Loops are awkward surfaces to bind: they offer backbone amides and polar side chains that water already satisfies, and a binder has to replace that water with something at least as good. This site, on a Fiersviridae coat protein, consisted largely of loops, with a few strand residues and a helix arginine alongside. All structures and binding effects described here were computed, not measured.

Target sequence: MAAITTLSLKNFATTEVDFIPSRIDAQTGIASYNTSASSYDERSNATISITLPKTNSTRVKVKGKVSIPVMDPVITTRRIDEVIATFEFSMPKNSTLGTRRDLRAYVADFLTDTVITKAVENFESPY

Starting minibinder, 87 residues: SNEEEKRIEKLVDRSWDLMRFFQDSNWADMSTKELEEGFAEAERHRDEVKRSLAKYPKSPMANEMENITLLLPNLMARIQIVLNERQ

The two are predicted to dock like this:
Amino acid sequence: MAAITTLSLKNFATTEVDFIPSRIDAQTGIASYNTSASSYDERSNATISITLPKTNSTRVKVKGKVSIPVMDPVITTRRIDEVIATFEFSMPKNSTLGTRRDLRAYVADFLTDTVITKAVENFESPY
Amino acid sequence: SNEEEKRIEKLVDRSWDLMRFFQDSNWADMSTKELEEGFAEAERHRDEVKRSLAKYPKSPMANEMENITLLLPNLMARIQIVLNERQ
């Protein structure tokens, strides 16, 4: 678990923005990271969690979320909305490390592909 | 052997049960002694799974055993964080 160290994430301009660990819940294993803006309303957030399978399930689930606040154009410290991305990896408890590595790598590469960037950035449906 | 594979299946099931117990428990309601006992149990399971995997790398349970050896150290580290906070 690497929740104690700062996440340095690159924005579109390729500038690294620090997401600082704000809470580690040892019981739930949920890590939360926030940017360092002066008010909580101005902070972007990232979280990651792992859910082990219930008694009759074989699925290990890893869930992540990234959110960026949308600020009021007049009262610029006031958060009025947010943009959110969530993702979930659902993997059998008997999956191999190699398969899980491939899954993560495919998702990372897919997120940089033109199909996804056009959909997210321009709201452009694939055609 | 069939007897060893059944032992391994039980070990694997008990390891998942242990991890599930901690996922479902409210740790604030657990005593320091209970957390220390959980850490020790996780350590014993980790060691036994490692030994079983080393001895039986072709077991049908080998992938689960390998994954358990990744998960149990994480649980132990999280318990240790809470134990350190209670000092």

At the start, the binder's first helix lay against target L52 to T55, the following loop met target A26 and Q27, and its third helix reached from target K93, N94 and R100 across to A26.

With S25->Q and N67->Y, the first mutant was predicted to grip the target far worse than the starting design. Binder loop residue S25 had hydrogen-bonded through its backbone to target Q27, while N67, in the third helix, had bonded to target R100 and the backbone of K93 and S95. The mutant could not be placed reliably on the target. A bulky tyrosine may not have fitted that polar niche, but the replacements were not separated, and neither was kept.

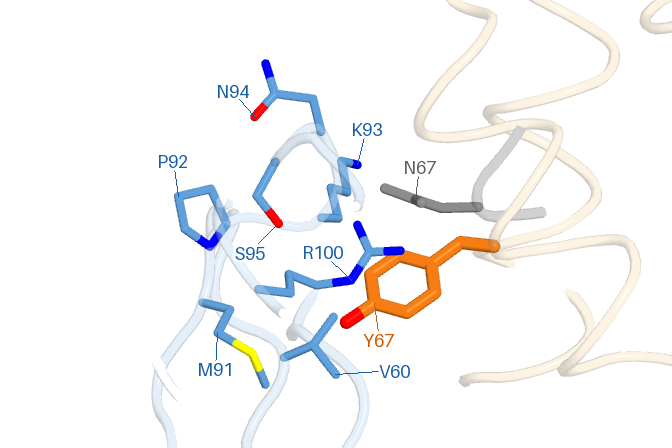
N67->Y near target K93, S95 and R100, with the old side chain gray, the new one orange and target residues blue. The close-ups each come from a single predicted structure, whose polar contacts are dashed; the text goes by what most predictions agree on, which may be fewer bonds.

Next came N63->D and N74->Y, both in the third helix, which together raised predicted affinity. D63 gave up the asparagine's hydrogen bond to the target N94 backbone and only grazed N94 and T96. Position 74, which had merely brushed target M1, now packed against target I50 and bonded to the G29 backbone. A ring tipped with a hydroxyl plausibly suited this mix of hydrocarbon and backbone, though the pair shared the credit. This mutant became the current lead.

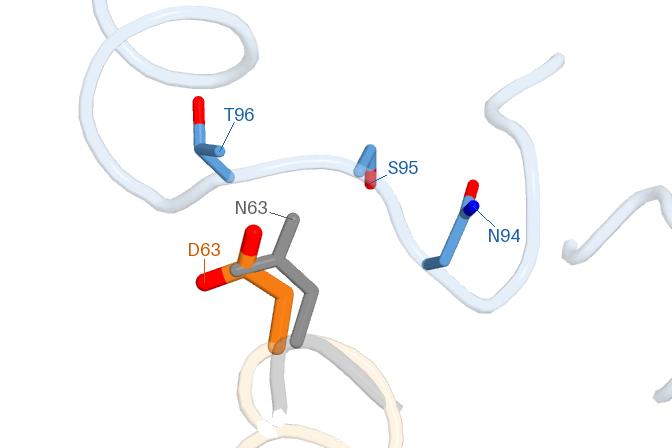
N63->D beside target N94, S95 and T96.

The mutant carrying W27->L and N67->T was probably a worse binder than the current lead. In the binder loop, L27 retained the backbone bond to target Q27 but lost the tryptophan's packing on A26 and Q27. T67 still engaged target K93 but no longer bonded to S95 or R100. Either the smaller hydrophobic surface or the shorter polar reach could have been responsible.

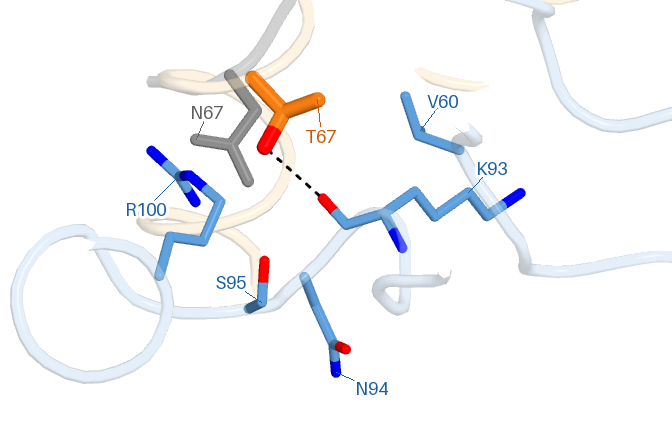
N67->T near target K93, S95 and R100.

Introducing A28->S into the binder loop left predicted affinity about the same. Both residues only skimmed target Q27, so the added hydroxyl apparently found no partner. The alanine stayed.

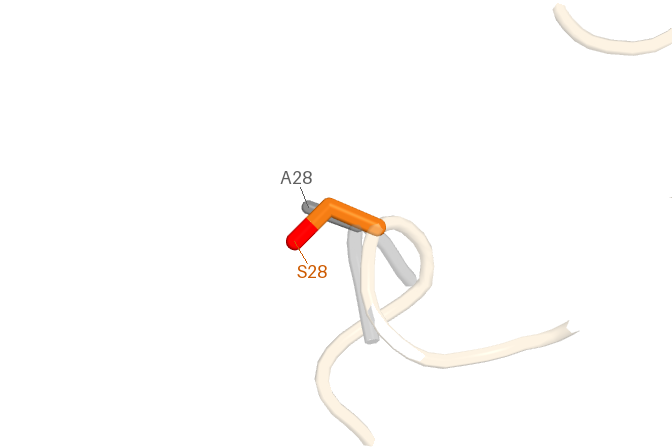
A28->S, with no target residue close enough to be drawn.

For V82->A, late in the third helix, the computed verdict was beneficial. Valine and alanine alike made only glancing contact with target A26, but neighbouring binder residue I81 gained packing on target I24. Alanine favors helices more than branched valine does, and may have let this end settle against the target. The replacement entered the current lead.

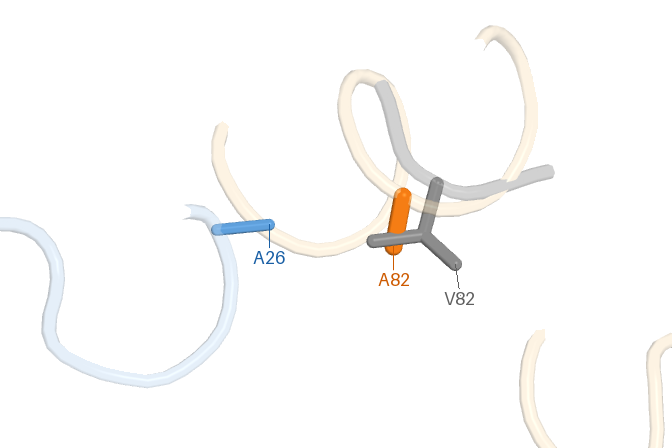
V82->A near target A26.

With R78->K in the same helix, the modelled grip weakened. Lysine preserved the positive charge and the packing on target A26 and G29, but lost the hydrogen bonds to the backbone of A26 and Q27. This suggested that the loop needed arginine's broad array of donors, for which charge alone was no substitute.

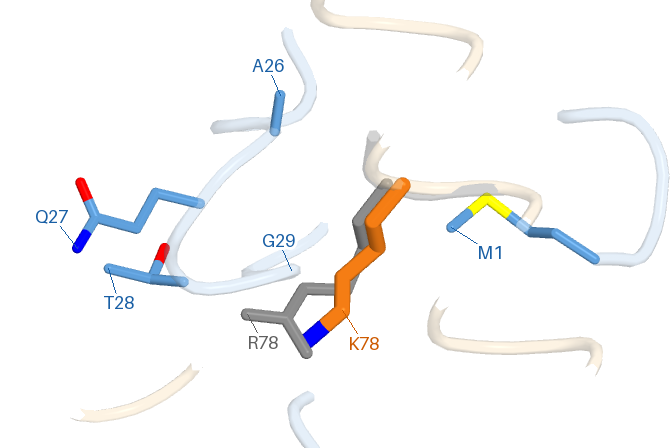
R78->K beside target A26, Q27 and G29.

One position earlier, A77->V neither raised nor lowered predicted affinity appreciably. Both side chains rested on target M1, and the extra bulk brought no new partner. It was not adopted.

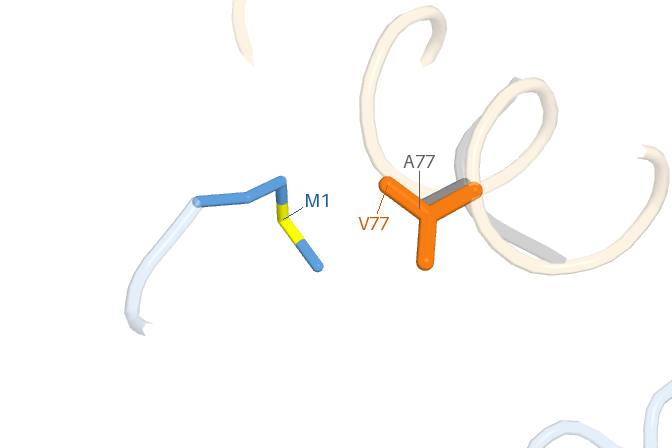
A77->V next to target M1.

Pairing W27->L with E64->Q probably made a worse binder. This time L27 kept the loop's contacts with target A26 and Q27. Q64, in the third helix, still lay against target K93 and N94 but lost the glutamate's salt bridge to K93. Leucine at 27 had now appeared in two weaker mutants, which cast suspicion on it without isolating its effect.

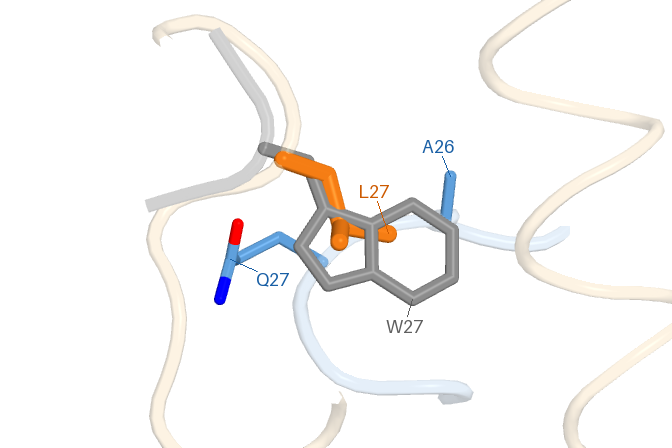
W27->L beside target A26 and Q27.

Introducing M30->L kept predicted affinity roughly level. This binder loop position had no lasting contact with the target in either form, and the current lead was unchanged.

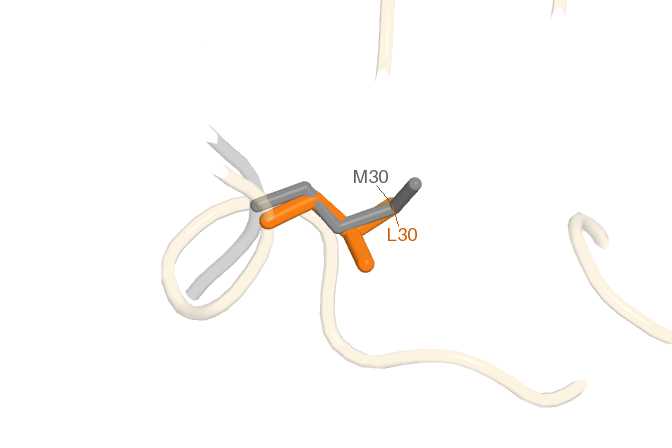
M30->L, with no target residue near enough to be shown.

The combination of S25->T and Y74->H was computed to be detrimental. T25 maintained the loop's backbone bond to target Q27. H74, however, lost both the packing on target I50 and the bond to the G29 backbone, and binder R78 slipped off target A26. The contacts pointed toward position 74, although the threonine could have contributed.

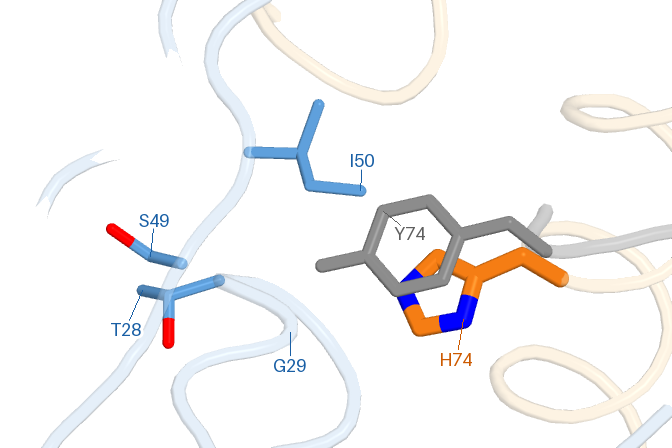
Y74->H near target G29, S49 and I50.

With Y74->N alone, the binder was expected to hold the target less well. The restored asparagine scarcely reached target I50 and made no bond to G29, while binder I81 lost its packing on target I24. Because D63 remained in place, this reversal showed that the tyrosine mattered in its own right.

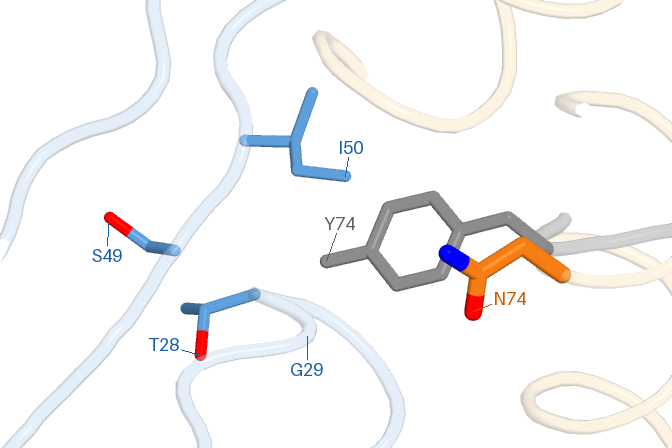
Y74->N near target T28, G29 and I50.

Taken by itself, Y74->H also lowered predicted affinity. Histidine again made no sustained contact where tyrosine had engaged target G29 and I50. An aromatic ring was evidently not enough; this smaller, more polar one probably fell short of both partners.

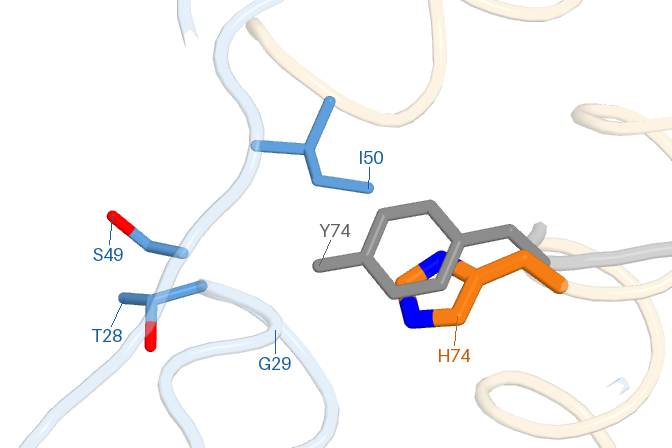
Y74->H alongside target G29 and I50.

D24->E, at the end of the first helix, probably gave a better binder. D24 had formed a salt bridge with target K54 in the starting design but had no stable contact in the current lead. E24 packed on target K54 and T55 and hydrogen-bonded to both the backbone and side chain of T55, so one extra methylene seemed to supply the missing reach. Binder Q23 also gained packing on target T51 and K54, and L71 on target V60. Although binder E64 lost its salt bridge and R78 its packing on target A26, this mutant became the current lead.

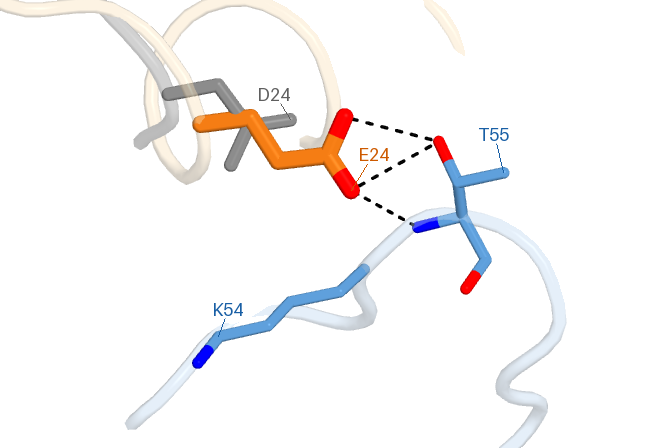
D24->E beside target K54 and T55.

Introducing N67->P sharply lowered predicted affinity. The hydrogen bonds to target K93, S95 and R100 disappeared, leaving a faint touch on K93, and binder Q23 and E24 lost some packing. Proline has no hydrogen-bond donor and may also have distorted the third helix. As with tyrosine and threonine, the mutant lacked the side-chain amide that appeared to fit here.

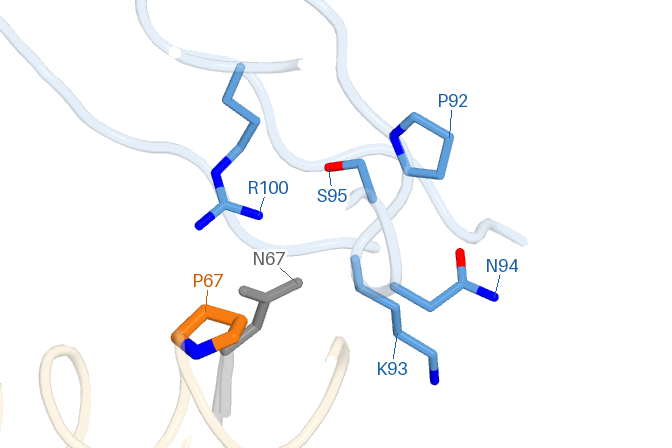
N67->P near target K93, S95 and R100.

For E24->D together with Y74->Q, the computed verdict was strongly detrimental. D24 lost hold of target K54 and T55. Q74 only brushed target M1 and I50, whereas in the current lead the tyrosine packed on I50 and bonded to its backbone. Two separate anchors were thus weakened at once, which probably explained the size of the drop.

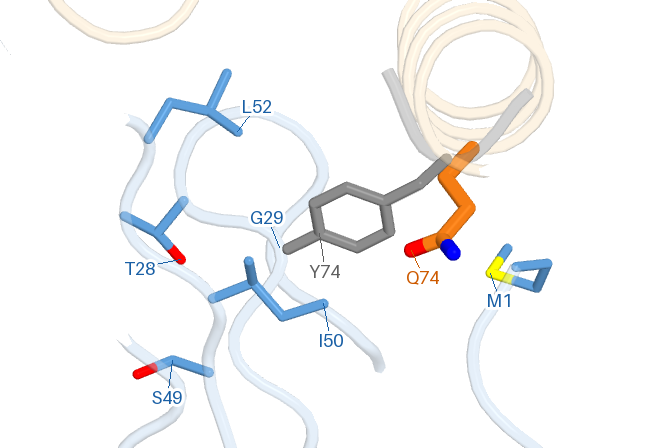
Y74->Q near target M1, G29, I50 and L52.

With E3->H and R20->A, both in the first helix, the modelled grip improved. Position 3 had no persistent target contact before or after. R20 had packed on target K54 and T55 but also held its positive charge close to K93; A20 kept the K54 contact without that repulsion. Binder D63 gained packing on target N94, and Y74 on target M1. Relief of charge repulsion was a plausible cause, though neither replacement was tested alone. Both passed into the current lead.

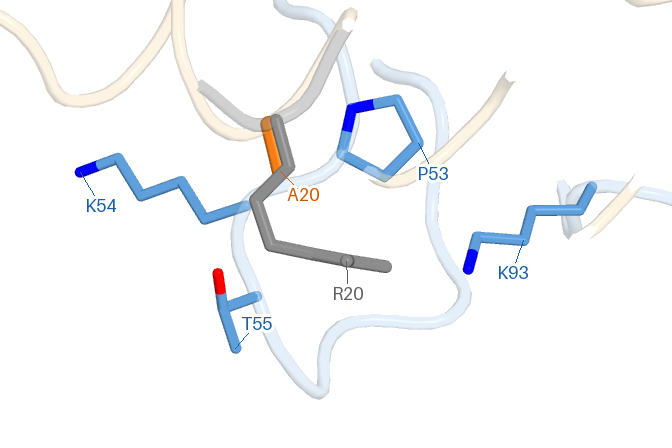
R20->A near target P53, K54, T55 and K93.

Shortening a third-helix side chain with E64->D left predicted affinity essentially where it was. D64 stayed on target N94 but withdrew from K93, suggesting that this packing contributed little. The glutamate was retained.

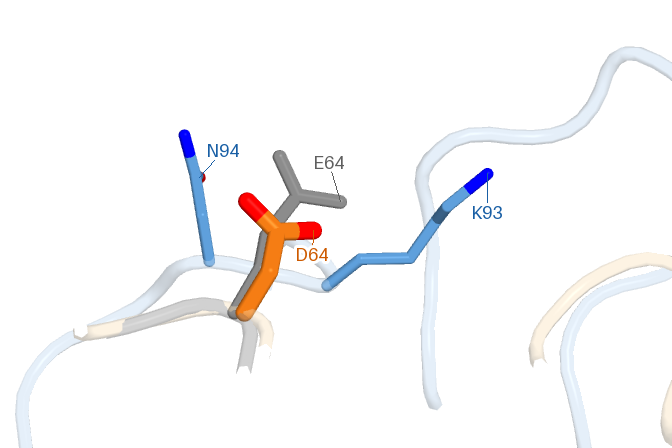
E64->D beside target K93 and N94.

The mutant with E24->Q and I81->L was probably a neutral change. Q24 reproduced the hydrogen bonds to target T55, and L81 covered target I24 and A26 as isoleucine had, though binder S25 lost its bond to target Q27. Given aspartate's earlier showing, length appeared to matter more than charge at position 24. Neither replacement was carried forward.

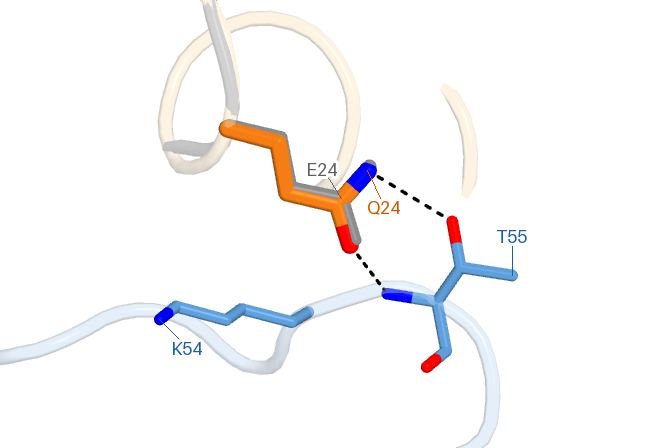
E24->Q beside target K54 and T55.

The best design overall combined E3->H, R20->A, D24->E, N63->D, N74->Y and V82->A. It was predicted to bind far better than the starting design, with a confidently modelled interface.

Final sequence: SNHEEKRIEKLVDRSWDLMAFFQESNWADMSTKELEEGFAEAERHRDEVKRSLAKYPKSPMADEMENITLLLPYLMARIQIALNERQ

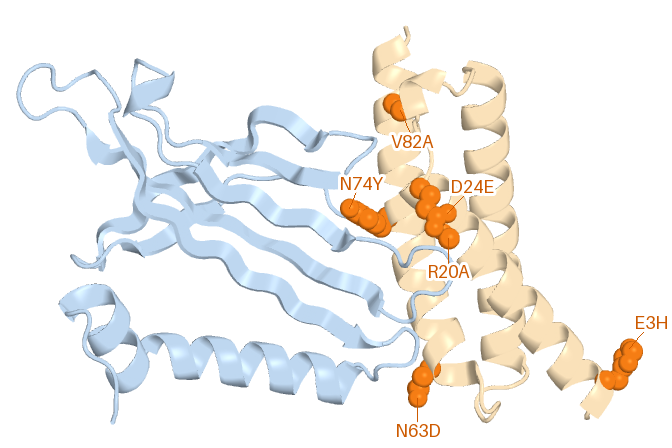
The final complex, with the target pale blue, the binder pale orange and side chains that differ from the start as orange spheres.

Across these mutants, the predictions favored side chains able to reach the target's exposed backbone: asparagine at binder position 67 for target K93 and S95, as well as the R100 side chain; arginine at 78 for target A26 and Q27; glutamate, or probably glutamine, at 24 for target T55; and tyrosine at 74 for target G29 and I50. Around these lay packing from binder W16, L71 and I81, on target P53, L52, V60 and I24. Alanine was preferred to valine at 82. With less certainty, the predictions also favored tryptophan at 27 and a small, uncharged residue at 20, near target K93, while the replacements tried at 28, 30 and 77 made little difference. The choices to avoid were proline at 67, and possibly tyrosine or threonine there, along with lysine at 78, aspartate at 24 and smaller polar substitutes for the tyrosine at 74.